# Substitution by substitution: a nanobody against an NFACT protein

The surface this nanobody covers is formed by two loops and the start of a strand, with polar, positively charged and greasy side chains close together. It belongs to an NFACT RNA-binding domain-containing protein from Klosneuvirinae, and the sequence here may be just one domain of that protein.

Target: MVKEDDSYPNNKIKIGENKEENDTLVKSAKDTDIWFHLSNLPSCHVILECDKKNEATKDMIRYCAQLVKQNTKYKNFSKLKVTYTEIRNVRRTSTVGMVILKGKTNDIVI

Starting nanobody: QVQLVESGGGLVQAGGSLRLSCAASGSPLSLHVGGWYRQAPGKQRELVAAIDRYGTTYYADSVKGRFTLSRDNAKNTVYLQMNSLKPEDTAVYYCNVEADETYWGQGTQVTVSS

Folding the sequences together gives this model.
Amino acid sequence: MVKEDDSYPNNKIKIGENKEENDTLVKSAKDTDIWFHLSNLPSCHVILECDKKNEATKDMIRYCAQLVKQNTKYKNFSKLKVTYTEIRNVRRTSTVGMVILKGKTNDIVI
Amino acid sequence: QVQLVESGGGLVQAGGSLRLSCAASGSPLSLHVGGWYRQAPGKQRELVAAIDRYGTTYYADSVKGRFTLSRDNAKNTVYLQMNSLKPEDTAVYYCNVEADETYWGQGTQVTVSS
Repeated sequence: MVKEDDSYPNNKIKIGENKEENDTLVKSAKDTDIWFHLSNLPSCHVILECDKKNEATKDMIRYCAQLVKQNTKYKNFSKLKVTYTEIRNVRRTSTVGMVILKGKTNDIVI
Repeated sequence: QVQLVESGGGLVQAGGSLRLSCAASGSPLSLHVGGWYRQAPGKQRELVAAIDRYGTTYYADSVKGRFTLSRDNAKNTVYLQMNSLKPEDTAVYYCNVEADETYWGQGTQVTVSS
């Protein structure tokens, strides 16, 4: 079941807990929503819902990256890199729960 | 199919060292994320170290600076060098590989006496 986080009332956060949920989240997200995933390691997907009125802040970015880490087996590791980018830069593949990134991406270390 | 065989466990005094090996067959380790887990009696299995396909290593905070993970692609083997061992490191250690599914070894016992 897709997990939701209500810490930012105007920017819903959704967390996929398996590959089917991860795929569904990417499929249904808006181009302006922001996608988060561990760099180079297996990870849940986290989506931060954003639009013209409700843009992501630095605080939201760091919070979502922490959520990614906390929802993986790497939660007790330090200095993990999290990749984030707008959904417009994320393409689904034929493998459920897997994506490829096209365009600008960003990293944050947590 | 990936098969994993751990070795190198044993009894060691606190402050001592052990080197665990995990030999793989069926697929090159360099294609997958690998890891070492441990499970002490009555506790959940916890990840202590991981290595990604590019050779980057990652460590749980509880072992960082004391444990070193390495991979020998020619032997298709990963190693866990455990230094400055403490009684709380006592556990069964399992290697794993994240491939088309998760594969586990049989486990090797590490016992650290005080």

Numbering runs sequentially along each chain and follows no antibody scheme. On the target, one loop supplies S39, N40, L41 and P42, the other supplies K73, Y74, N76, F77 and S78, and the strand adds K79 and L80.

Every structure and every effect on binding here comes from computation, not experiment. In each round, a script makes substitutions in the best design so far, and the result is compared with that design. The starting nanobody has no reliable modelled position on the target, so its contacts are unknown.

## Round 1: Y58W and E98V

The binder's Y58, in CDR2, becomes a larger aromatic, while E98, in CDR3, loses its charge. Does this pair make a weaker binder?

Prediction: yes, weaker. The variant cannot be placed with confidence either, so no contacts explain the drop.

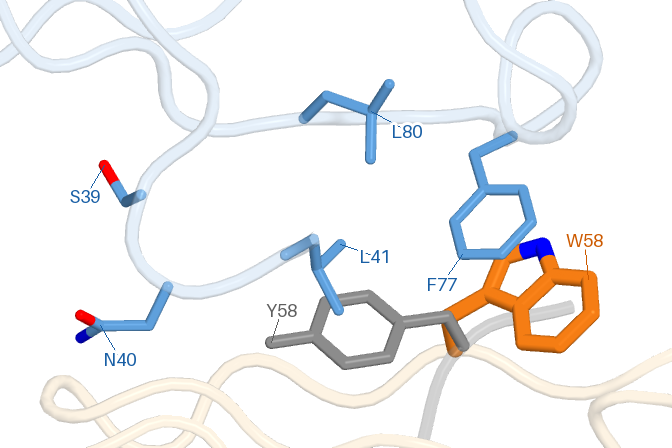
Y58W near the target's L41, F77 and L80, with the old side chain gray, the new one orange and target residues blue. Only one of the repeated predictions is pictured each time, with dashes for its possible hydrogen bonds; the text counts only contacts that most of the models share.

## Round 2: Y58K and Y59F

Neighboring CDR2 tyrosines become lysine and phenylalanine. What is the expected effect on binding?

Prediction: diminished binding. Adding a positive charge and removing a hydroxyl leaves the docking uncertain.

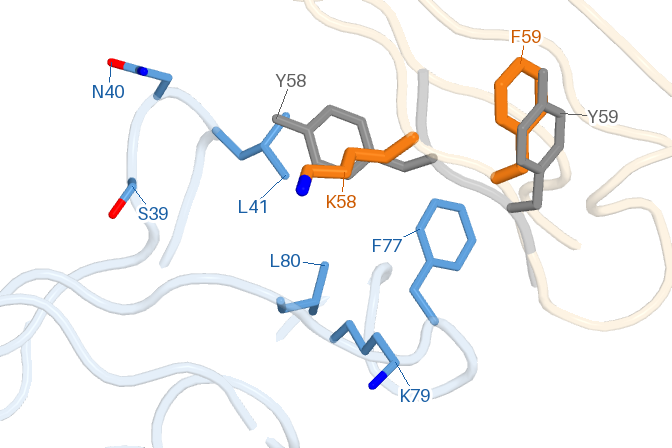
Y58K and Y59F with the target's L41, F77, K79 and L80.

## Round 3: Y54T and Y58D

Two CDR2 rings give way to a small polar side chain and a short acid. How does this rate for binding?

Prediction: harmful, most likely. With no trustworthy pose, the cost cannot be traced to either substitution.

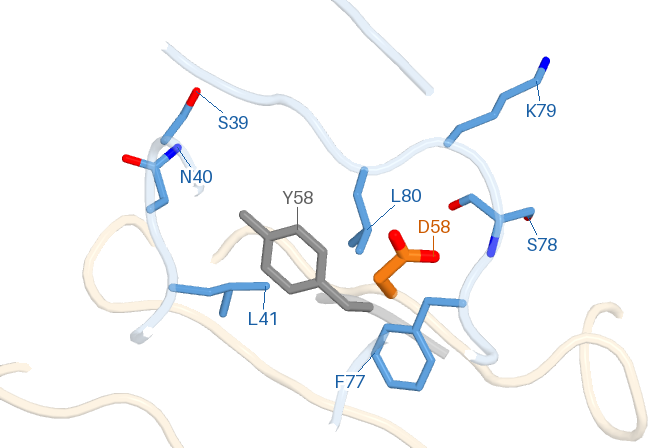
Y58D with the target's L41, F77, K79 and L80.

## Round 4: Y58H and Y59W

The ring at binder position 58 shrinks while its neighbor grows. Should this variant be a priority?

Prediction: no, binding falls. The nanobody still finds no convincing place to sit.

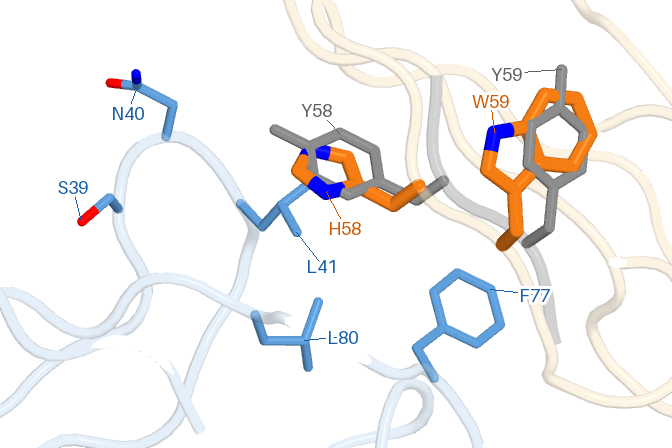
Y58H and Y59W with the target's N40, L41, F77 and L80.

## Round 5: Y58W and E98Q

Tryptophan at 58 now comes with glutamine, a neutral look-alike of the binder's E98. Is binding gained or reduced?

Prediction: reduced. As with valine at 98, there are no dependable contacts to interpret.

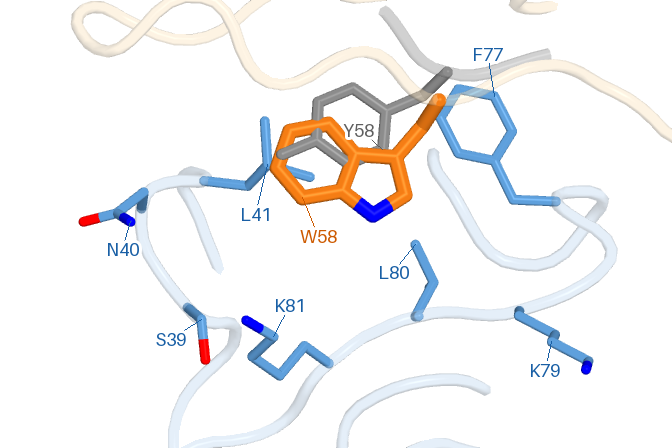
Y58W with the target's L41, F77, K79 and L80.

## Round 6: D52S and Y58I

CDR2 trades an acid for serine and a ring for a branched hydrocarbon. Does this loosen the hold on the target?

Prediction: yes, the hold is reduced. The pose remains unresolved, and so does the cause.

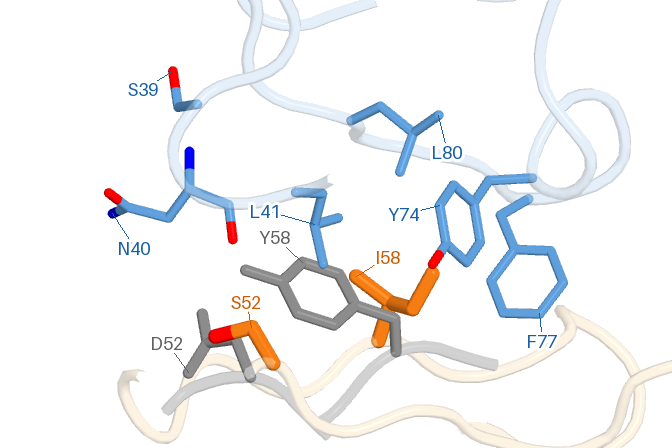
Y58I and D52S with the target's N40, L41, Y74 and F77.

## Round 7: Y58E and Y59K

Opposite charges replace the adjacent CDR2 tyrosines. Is the result a weaker binder?

Prediction: yes, weaker. The model offers no firm arrangement to show why.

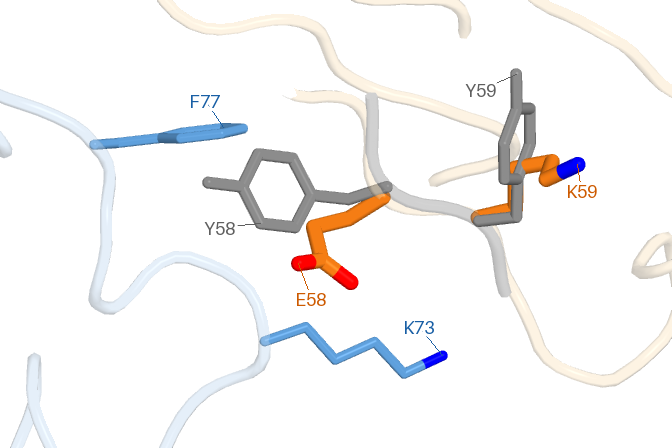
Y58E and Y59K with the target's K73 and F77, the old binder laid onto the new pose.

## Round 8: A50G and Y58K

The binder's A50 loses its methyl group, and position 58 takes lysine again. What should happen to binding?

Prediction: it diminishes. Glycine generally makes a backbone more flexible, but this docking is too doubtful to blame that.

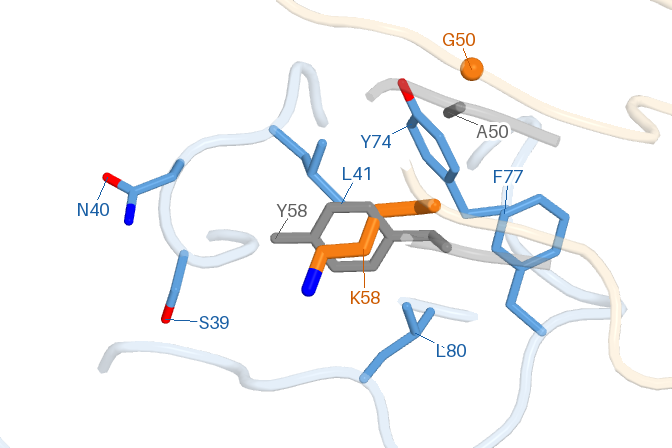
Y58K and A50G with the target's L41, Y74, F77 and L80.

## Round 9: Y54T and Y58E

Threonine at binder position 54 is now paired with a longer acid at 58. Is the modification helpful, harmful or neutral?

Prediction: probably harmful. Glutamate settles the pose no better than aspartate, and the starting sequence remains the best design so far.

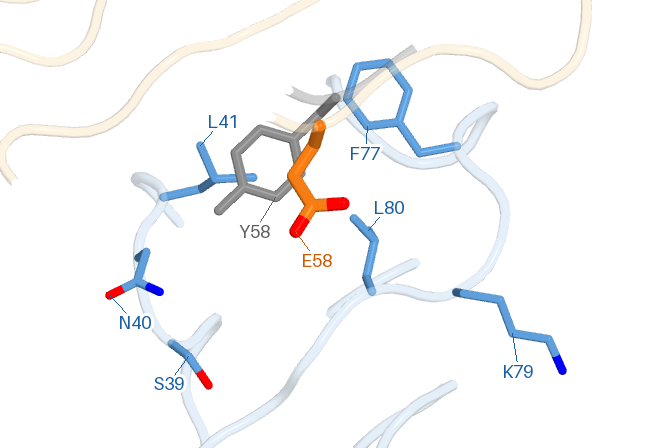
Y58E with the target's L41, F77, K79 and L80.

## Round 10: G34N and Y59V

A CDR1 glycine gains an amide side chain, and the binder's Y59 shrinks to valine. Is this one worth prioritizing?

Prediction: yes, binding rises, and both substitutions carry forward. A credible pose emerges, with the binder's Y58 against the target's L41, F77 and L80. Yet N34 makes no lasting target contact, and V59 only grazes F77. The benefit may be indirect, perhaps through the shape of the binder's loops, and neither substitution can claim it alone.

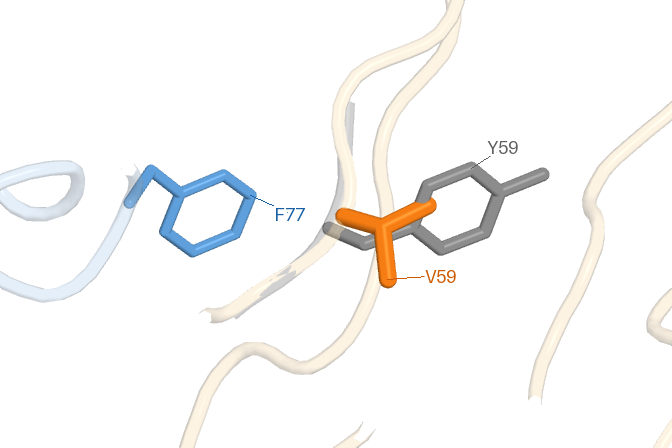
Y59V beside the target's F77.

## Round 11: R53L and Y58H

The binder's R53 has no consistent contact with the target, whereas Y58 lies on the hydrophobic patch of L41, F77 and L80. Do leucine and histidine gain binding or reduce it?

Prediction: they reduce it. The pose becomes unreliable again, leaving it unclear whether one substitution or the combination is responsible.

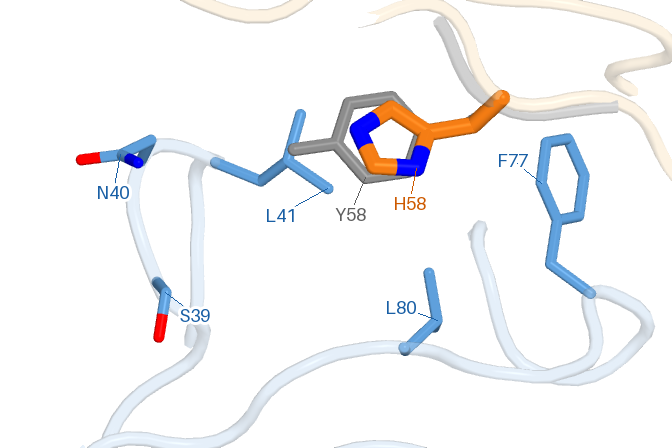
Y58H with the target's N40, L41, F77 and L80.

## Round 12: Y58W and E98L

Y58 covers that same patch, and the binder's E98 forms a salt bridge with the target's K73. Do tryptophan and leucine weaken the hold?

Prediction: yes, greatly, and no dependable pose survives. Leucine cannot pair with lysine's charge, and tryptophan may crowd the patch. Either could contribute.

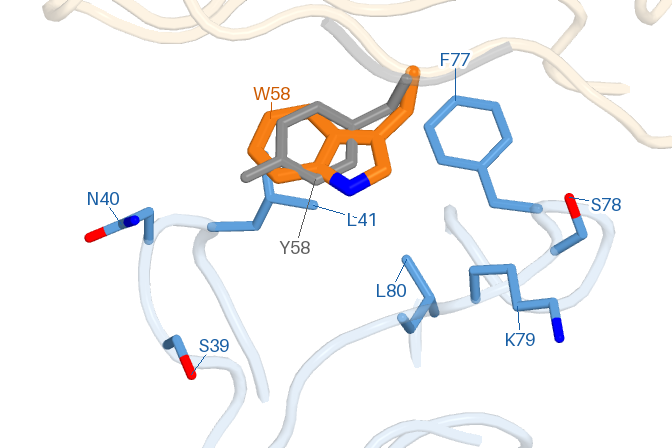
Y58W with the target's L41, F77, S78 and L80.

## Round 13: D52I and Y54F

The binder's D52 and Y54 both rest against the target's N40. Do less polar replacements make a weaker binder?

Prediction: yes, much weaker. The model no longer places the nanobody confidently. Greasy groups plausibly make poor neighbors for the N40 amide, though the two effects cannot be separated.

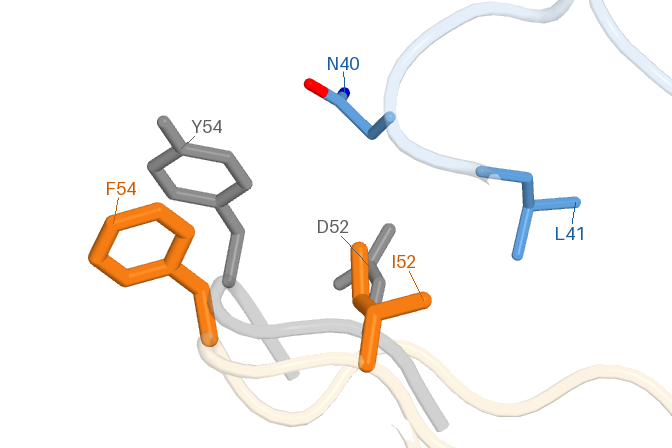
D52I and Y54F with the target's N40 and L41.

## Round 14: Y54A and Y58H

Both side chains get smaller: Y54, which leans on the target's N40, and Y58, which spans L41, F77 and L80. What effect on binding is expected?

Prediction: enhanced binding, making this the best design so far. A54 still meets N40, while H58 keeps F77 and L80 but lets go of L41. The binder's D52 now reaches L41, and R53 settles against N40 with a backbone-to-backbone hydrogen bond.

Less bulk may let CDR2 approach the target loop more closely. Y58H also appears in the weaker variants of rounds 4 and 11, so its value seems to depend on its companions.

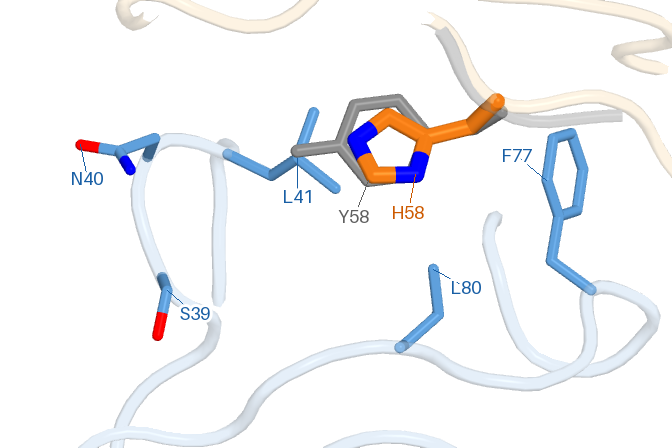
Y58H with the target's N40, L41, F77 and L80.

## Round 15: V33I and E101R

The binder's V33, in CDR1, sits on the target's L41 and P42. E101, in CDR3, has no stable partner there. How do a slightly longer side chain and a charge reversal rate?

Prediction: beneficial, most likely, and both are kept. I33 touches the same residues, R101 stays unengaged, and the binder's D61 gains contact with the target's N76. The extra carbon may fit the nonpolar surface better, but a longer-range charge effect is also possible.

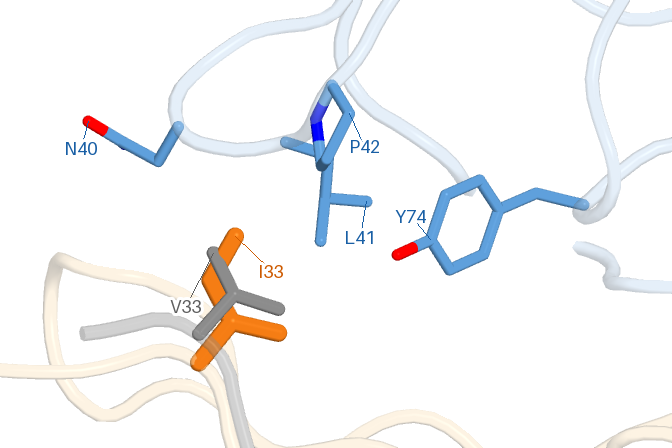
V33I with the target's N40, L41, P42 and Y74.

## Round 16: R53L and T57P

R53 contacts the target's N40, including through its backbone, while the binder's T57 makes no regular contact. Do these substitutions deserve priority?

Prediction: not particularly, since binding is about the same, and they are not kept. L53 preserves the N40 contacts, as suits a hydrogen bond that needs no side chain. P57 stays off the target. A new hydrogen bond from the binder's K64 to the target's S78 brings no clear net gain.

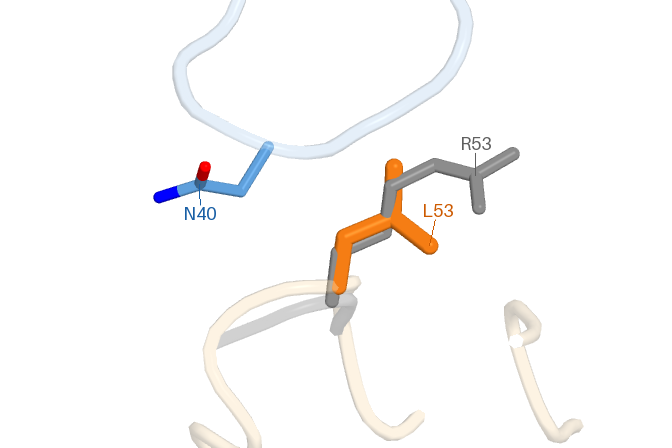
R53L beside the target's N40.

## Round 17: H58Y and V59Y

Both positions revert to tyrosine, replacing H58, which lies on the target's F77 and L80, and V59, which brushes F77. Is binding gained or reduced?

Prediction: sharply reduced. Y58 contacts L41 and F77, Y59 skims F77 and S78, and the K64 bond to S78 appears. However, D52 loses L41, and R53 loses N40 along with the backbone hydrogen bond. The larger rings may hold CDR2 away from that loop.

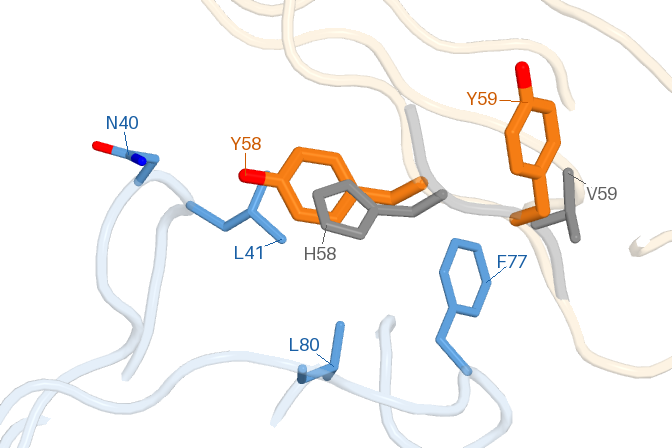
H58Y and V59Y with the target's N40, L41, F77 and L80.

## Round 18: A54I and H58Y

A54, against the target's N40, and H58, against F77 and L80, both grow. Does the hold suffer?

Prediction: yes, severely. Y58 covers L41, F77 and L80, and K64 again bonds to S78, but I54 hardly reaches N40. The same D52 and R53 contacts vanish as in round 17. Tyrosine at 58 is the shared suspect, although neither round tests it alone.

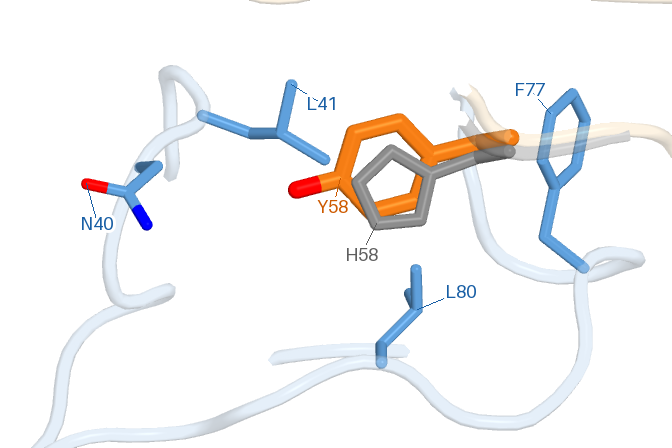
H58Y with the target's N40, L41, F77 and L80.

## The best design overall

The round 15 design carries V33I, G34N, Y54A, Y58H, Y59V and E101R. It is predicted to bind far better than the start, with moderate confidence in the modelled interface.

Final nanobody: QVQLVESGGGLVQAGGSLRLSCAASGSPLSLHINGWYRQAPGKQRELVAAIDRAGTTHVADSVKGRFTLSRDNAKNTVYLQMNSLKPEDTAVYYCNVEADRTYWGQGTQVTVSS

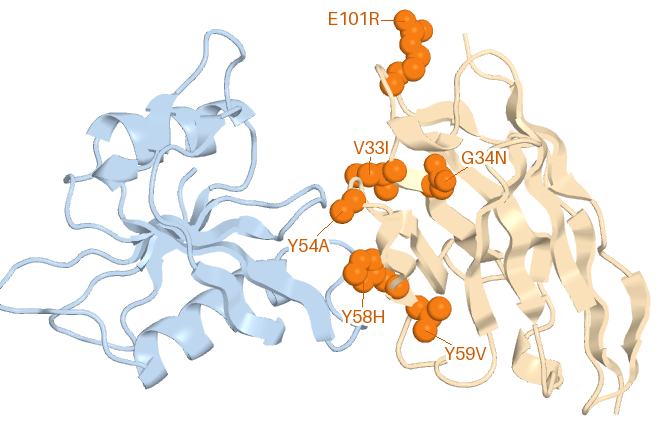
The whole final complex, target pale blue and binder pale orange, with side chains that differ from the start as orange spheres.

## What this target wants from a binder

At the target's first loop, the predictions favor a close-fitting CDR2: aspartate at binder position 52 against N40 and L41, a small alanine at 54, and the backbone of 53 bonded to N40. Arginine and leucine can both supply that bond. A branched hydrophobic residue at 33 covers L41 and P42.

Over the target's F77 and L80, they favor a compact histidine at 58, in company with A54 and V59. N34 and R101 belong to favored pairs, but have no steady contacts to explain their roles.

The binder's framework carries much of the remaining modelled interface. Nonpolar L47 lies against K73, Y74 and F77, and A60 meets F77. D61 packs against N76 and F77 and hydrogen-bonds to N76 and S78. The target's K73 takes a hydrogen bond from Y37 and a salt bridge from E98, which argues for keeping an acid at 98.

The predictions discourage greasy replacements at 52 and 54 together, tryptophan at 58 combined with loss of the acid at 98, and a return to tyrosine at 58 with more bulk at 54 or 59. These lessons all come from paired substitutions, but they suggest that wider coverage of the hydrophobic patch is a poor trade for CDR2's close fit against N40.